# Redesigning a minibinder for an archaeal HEAT repeat domain-containing protein

Target sequence: MSKKDFIPDPKKNPYRIRNSPQSPNNPGNPEFIDFNTQRVCPSCGGIIKISHNFCKYCGVDLSLIEAIGTADEISKQIAITAVTDTDAEVRKEAVDTIGNFGDTKALGVLTYVLLHDPDPEVRKEAADELGDLHHPYSLDALAKALKDKSPEVRKEAIEGLKKIKKKVKDKKMEKGKASERGKVGDKEEEDKEKKEKKEKEKKEKDKEEKDKEKDDLEDKNEEEYLL

Starting binder: NEEELTDDDIDELMDMAFYGHREGPTDEEKEEIARQLNLTLEQYEQIKRVVDGLIASGQLRIPRSREDLRRARRVLRQLVREIRQQ

The two are predicted to dock like this:
Amino acid sequence: MSKKDFIPDPKKNPYRIRNSPQSPNNPGNPEFIDFNTQRVCPSCGGIIKISHNFCKYCGVDLSLIEAIGTADEISKQIAITAVTDTDAEVRKEAVDTIGNFGDTKALGVLTYVLLHDPDPEVRKEAADELGDLHHPYSLDALAKALKDKSPEVRKEAIEGLKKIKKKVKDKKMEKGKASERGKVGDKEEEDKEKKEKKEKEKKEKDKEEKDKEKDDLEDKNEEEYLL
Amino acid sequence: NEEELTDDDIDELMDMAFYGHREGPTDEEKEEIARQLNLTLEQYEQIKRVVDGLIASGQLRIPRSREDLRRARRVLRQLVREIRQQ
């Protein structure tokens, strides 16, 4: 794909996603996406109706996965930038910002960027952000990225897969038995401890109840997906 | 007949039958999907009961793969046809 395919048509929908119109390997990737009515499946990257609770391409249950179209207008514009801006550094910054949303609204856009962005640094950033969100629906997208042309994207996909699988394994251990296993990846463990400290401080203030309820529901959905 | 049942029609039924809201669909939502499929509300409920029974007996699972989707679509399409002929 060339950069010319990302130049938006000023008379068209600002949510337009430009792709090579001649690619036979991209049948489910329309020329436009309208985030007000459509979303990207975080597992397979397919474009589906925002109103559906499942992906018609891969079957995953999306009832607890929020669509970027439900976000505020500023967040939607950042997501559009991540997909459509002609400058890779701008797309990379938008991807980083979307990953910092910290909720399920980011998953679909990050998956699309990982699978389709022409710039390997932008794809690498998407893989990093997906890994940091720890959602098991990203496993299939990250696994596809193991065949990426860029060795840096492949390395980041491996790290993301490890982060997500570790979290799933730790949750299973907590449910059935006390977890006594050592971790893998010292660098990632250090980053995890830093994030846990920040969440602890915020937790003591006032958000613990909402996060706990949402996490419980998402954990049930994630466990079903992995079984 | 079969030409009246698009994949989009069956996918809407699949959404309501397998994946609907966690508290269950409202009466208005049920009426809308029944209308879209040229079914009465009673016929929609009959389809739902059959699907629930197939899931409970293990003959059908909630779709999680492309193969599961194909099977679910085939089952739902057949059920709609059979029930319309009643």

All structures and binding changes here were predicted by a computer model, and none was measured in the laboratory.

## Step 1: D11E + R64E + R66F

Binder D11, in helix 1, lay against target F54 and K56. Loop residue R64 and helix 4 residue R66 hydrogen-bonded to the target backbone at E224 and Y57, respectively. The variant ranked far lower than the start and could not be placed reliably. E64 may have repelled target E224, although no change was tested alone.

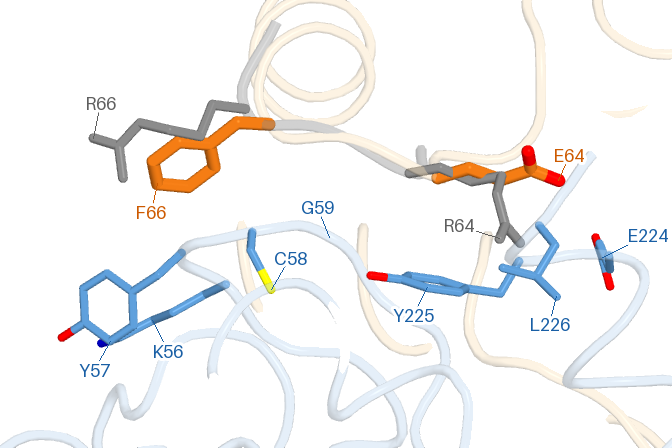
R66F and R64E overlaid on the earlier pose, with old side chains gray, new ones orange and target residues, including Y57 and E224, blue. The close-ups each come from a single predicted structure, whose polar contacts are dashed; the description keeps to bonds found in a majority of the models.

## Step 2: R64L + R73A

Binder R64 bonded to the backbone of target E224, and R73, in helix 4, to that of target K56. Predicted binding was much weaker, with no dependable pose. Leucine and alanine side chains cannot donate hydrogen bonds, which may explain the loss.

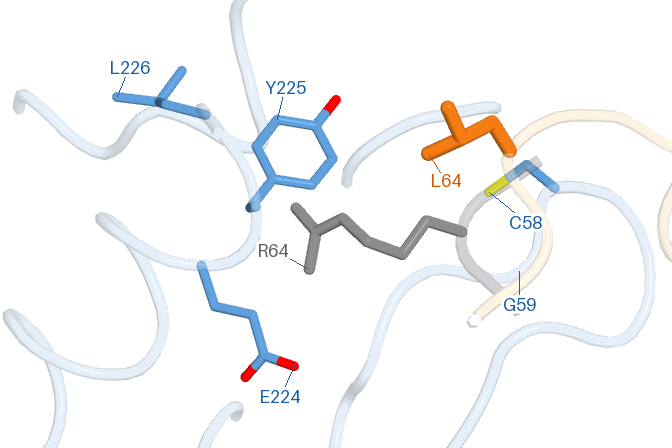
R64L on the earlier pose, near target E224 and Y225.

## Step 3: G20P + I62V + R66F

In the binder's loops, G20 grazed target N53 and I62 had no steady partner, while R66 bonded to target Y57. This variant ranked higher and became the best design so far.

The pose shifted. Binder F66 and R64 made backbone-to-backbone hydrogen bonds with target C58 and G59, respectively, and D15 gained a bond to target N53. V62 brushed target D61, and P20 made no lasting contact. Binder R64 lost its bond to target E224, and L69 left target Y57 and C58. Better backbone pairing may have outweighed those losses.

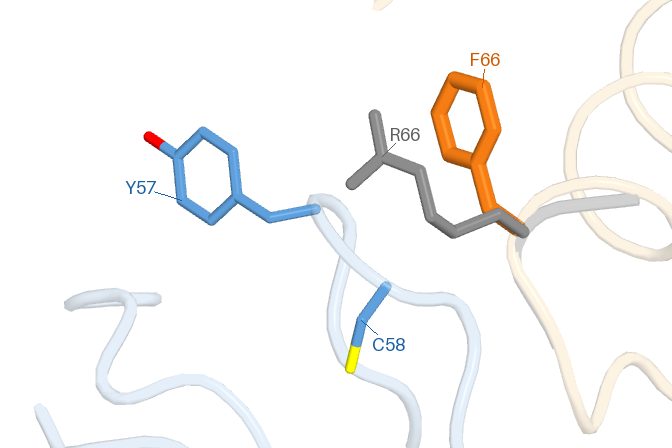
R66F near target Y57 and C58, with the old binder overlaid on the new pose.

## Step 4: D8N + E12N

In helix 1, binder D8 formed a salt bridge with target K56, while E12 bridged to target K49 and hydrogen-bonded to target H52. The amide variant ranked far worse than the best design so far, and its placement was uncertain. Removing the charges that paired with these lysines was the likely cause.

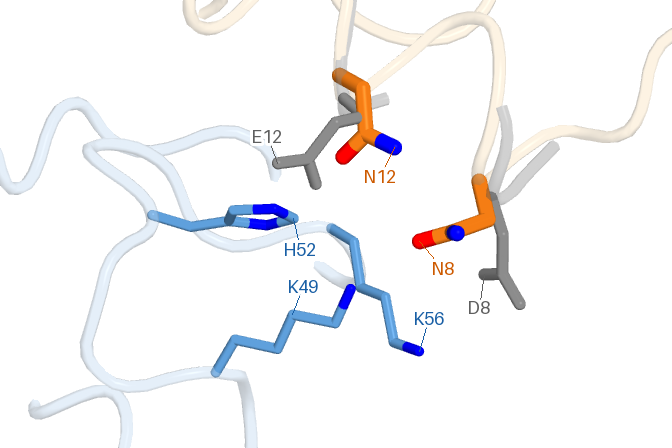
E12N and D8N on the earlier pose, near target K49, H52 and K56.

## Step 5: D11E + R61K + F66N

Binder D11 touched target F54, loop residue R61 had no stable contact, and F66 paired with target C58. The changes were predicted to weaken binding greatly, and no trustworthy pose emerged. Asparagine could in principle keep a backbone bond, so the contacts did not explain the result.

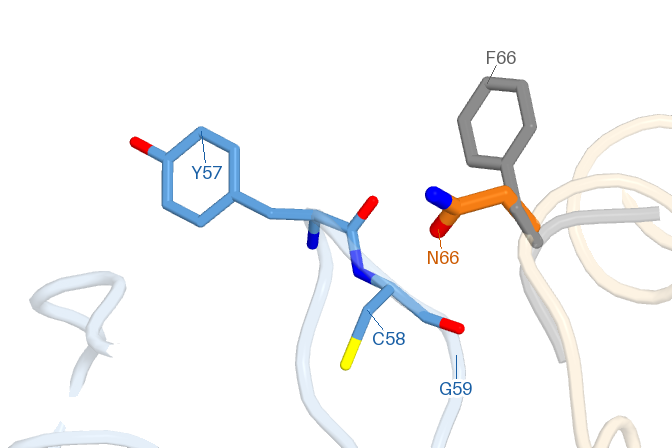
F66N on the earlier pose, near target Y57, C58 and G59.

## Step 6: P63S + S65Y

Binder loop residue P63 skimmed target G59, V60 and D61, and S65 skimmed target C58 and G59. The variant was far inferior by the score and had no clear pose. Losing proline's rigidity or adding tyrosine's bulk may have disturbed the neighboring backbone bonds.

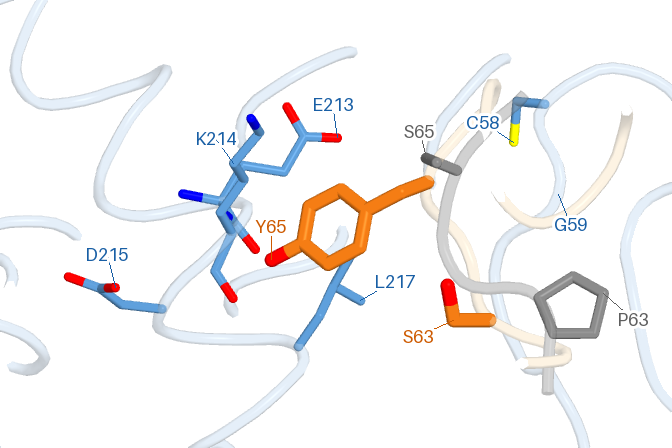
P63S and S65Y on the earlier pose, near target C58 and G59.

## Step 7: H21F + R61K + P63E

Of these binder loop residues, only P63 reached the target, lightly, around G59. The design ranked much lower, with its position unresolved. Glutamate might have loosened the loop or repelled target D61.

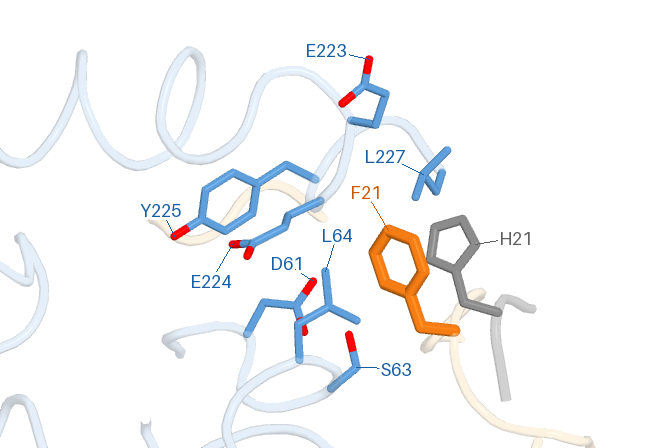
H21F on the earlier pose, near target D61, S63 and L64.

## Step 8: D11P + P20L + F66Y

Binder D11 rested on target F54, P20 lacked a regular partner, and F66 bonded to target C58. Predicted binding was far weaker, and the model found no convincing arrangement. Proline, which lacks a backbone NH, may have disrupted helix 1.

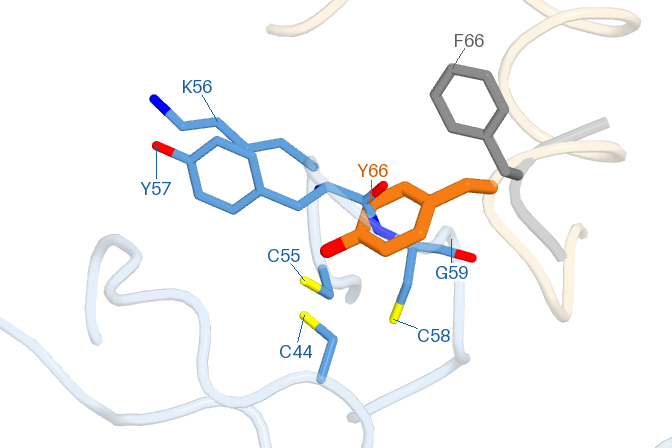
F66Y on the earlier pose, near target Y57 and C58.

## Step 9: E12D + P20K

Binder E12 engaged target K49 and H52, whereas P20 held no steady contact. The pair ranked better and was carried forward. In a shifted pose, D12 kept the salt bridge and hydrogen bond, K20 grazed target N53, and binder R64 lost its backbone bond to target G59. The shorter acid apparently sufficed, but these contacts did not account for the gain.

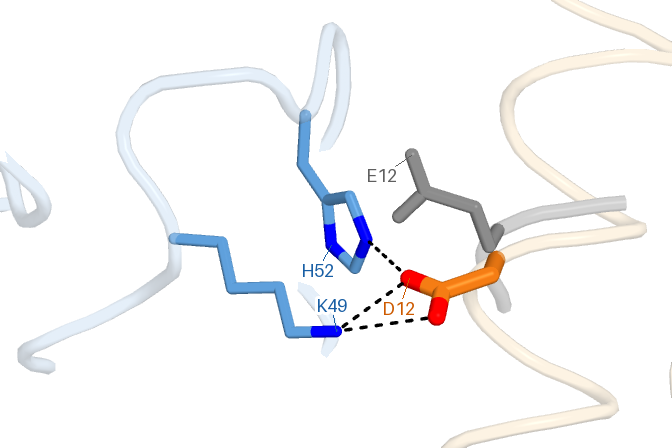
E12D near target K49 and H52, with the old binder overlaid on the new pose.

## Step 10: Y19A + P63A

Binder loop residue Y19 lay across target N53, F54 and D61, and P63 just reached target G59. The alanines were predicted to weaken binding sharply and left the pose in doubt. A methyl group probably could not replace the ring's packing, though losing proline may also have mattered.

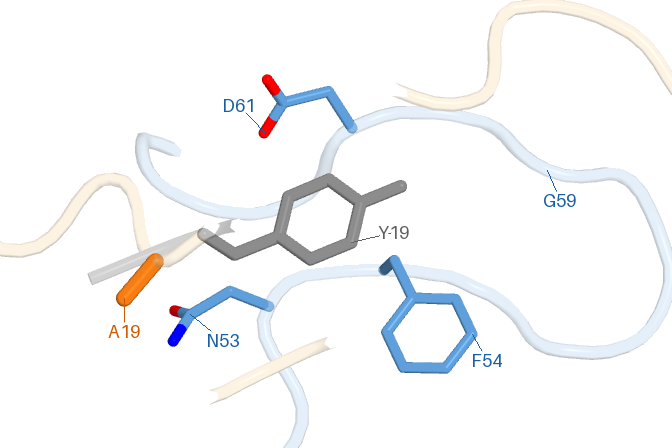
Y19A on the earlier pose, near target N53, F54 and D61.

## Step 11: D11E + Y19F + S65R

Binder D11 and Y19 both touched target F54, while S65 brushed target C58 and G59. This combination ranked far lower.

F19 retained tyrosine's packing partners, and R65 only skimmed target C58. The longer E11 formed a salt bridge with target K56 as binder D8 lost its own, suggesting competition for that lysine. Binder F66 also lost its bond to target C58.

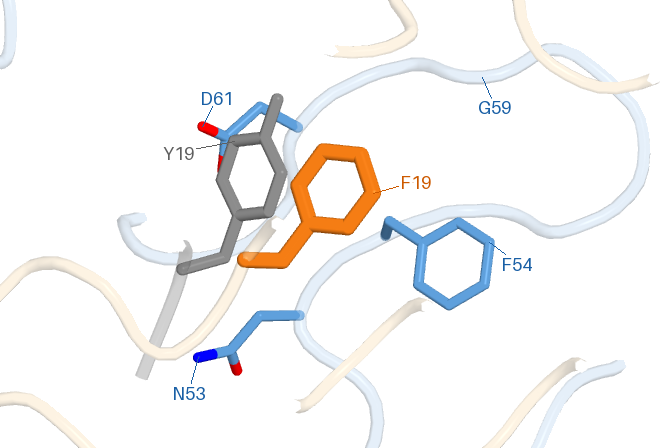
Y19F beside target N53, F54 and D61.

## Step 12: D12A + F66P + L69A

Binder D12 engaged target K49 and H52. In helix 4, F66 paired with target C58, and L69 nestled against target F54, K56 and G59. The variant ranked much worse and gave no reliable complex. Lost charge, reduced hydrophobic packing and a backbone constrained by proline could each have contributed.

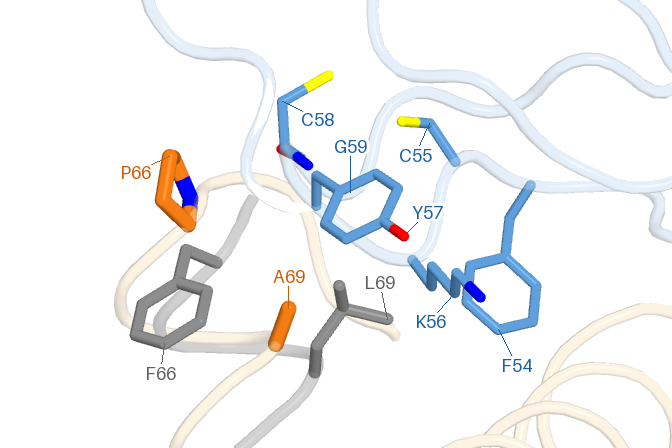
L69A and F66P near target F54, K56 and C58.

## Step 13: D12Y + Y19I + R64H

Binder D12 bridged to target K49, Y19 covered target N53, F54 and D61, and R64 leaned on target E224. By the score, the result was greatly inferior, and its geometry was uncertain. Tyrosine could not supply the salt bridge, and branched isoleucine may have substituted poorly for a flat ring.

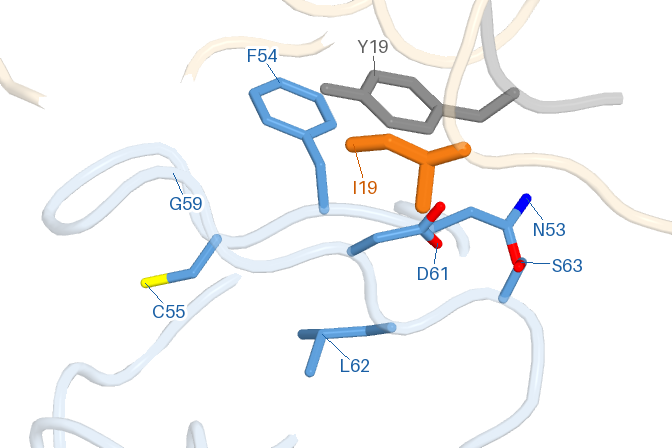
Y19I on the earlier pose, near target N53, F54 and D61.

## Step 14: E3P + D12E + D15M

Binder E3, in the opening loop, had no consistent partner, and D12 engaged target K49 and H52. D15, in helix 1, touched target H52 and F54 and hydrogen-bonded to target N53. Predicted binding became much weaker.

The binder shifted, with P3 still unengaged and E12 keeping only the salt bridge. M15 pressed against target H52, F54 and K56 without hydrogen bonds. Target F54 exchanged binder D11 and Y19 for V62 and P63, suggesting that polar bonds at position 15 had helped align the interface.

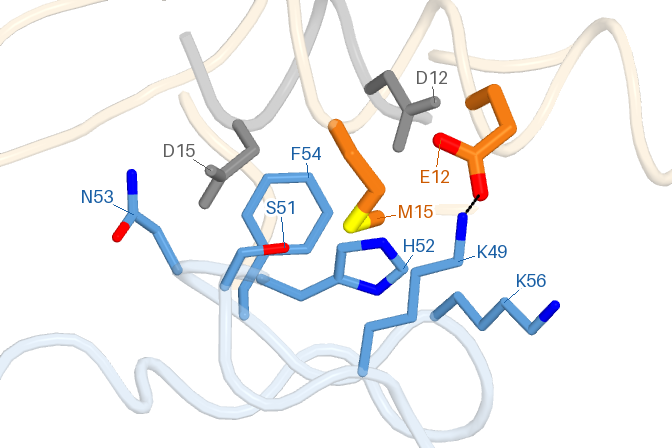
D15M and D12E near target K49, H52, N53 and F54.

## Step 15: D15S + R22I

Binder D15 bonded to both backbone and side chain of target N53, while loop residue R22 grazed target L64 and L217. The variant ranked lower. S15 kept the packing and backbone bond, binder H21 took over bonding to the target's N53 side chain, and I22 settled against target L64. Serine's shorter reach or arginine's lost charge may have been responsible.

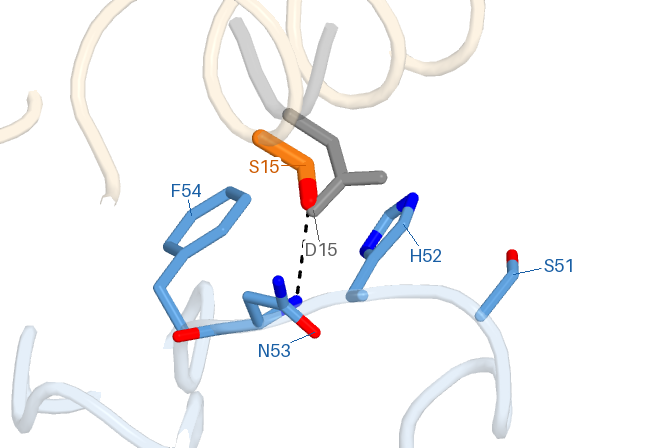
D15S beside target S51, H52, N53 and F54.

## Step 16: D12E + D15N + E29Q

Binder D12 engaged target K49 and H52, D15 contacted target H52, N53 and F54, and E29, in helix 2, had no steady partner. These changes were predicted to strengthen binding and were kept.

E12 preserved its bonds and added packing against target H52, while Q29 remained unengaged. N15 bonded to the target backbone at S51 and N53, plausibly because an amide can both donate and accept hydrogen bonds. Binder H21 also engaged target N53, and R22 bridged to target E66.

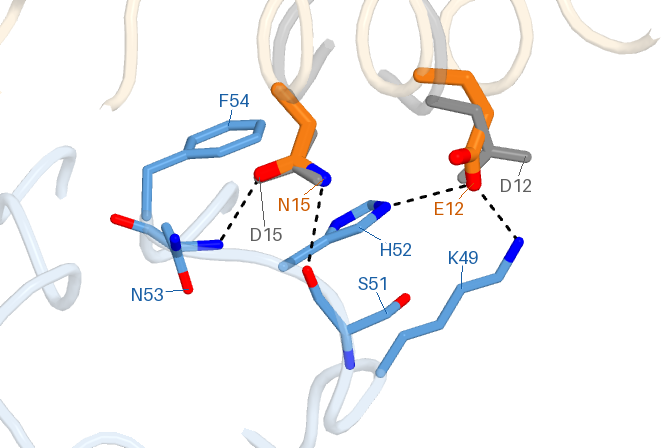
D15N and D12E near target K49, S51, H52 and N53.

## What this target wants from a binder

The best design overall came from step 16 and ranked far higher than the start. It carried D15N + G20K + E29Q + I62V + R66F, with E12 restored.

Final binder: NEEELTDDDIDELMNMAFYKHREGPTDEQKEEIARQLNLTLEQYEQIKRVVDGLIASGQLRVPRSFEDLRRARRVLRQLVREIRQQ

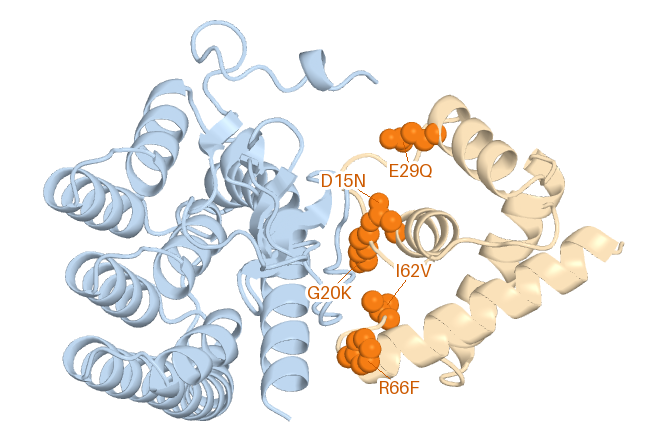
The final complex, with the target pale blue, the binder pale orange and side chains that differ from the start as orange spheres.

The predictions favored acids at binder positions 8 and 12, facing target K56 and K49, with either acid workable at 12. At 15, they favored a polar side chain able to bond to the target backbone, asparagine in the best design. Binder D11, M14, aromatic Y19 and aliphatic L69 surrounded target F54.

Binder S65 and F66 paired through their backbones with target G59 and C58, so local shape probably mattered there. Binder R22 and R61 bridged to target E66 and E224, while H21, R64 and R73 hydrogen-bonded to target N53, N221 and K56, respectively.

The predictions disfavored binders that neutralized position 8 or 12, carried D11E or D15M, or replaced Y19, P63, R64, S65, L69 or R73. Because every step combined changes, these preferences remain inferences.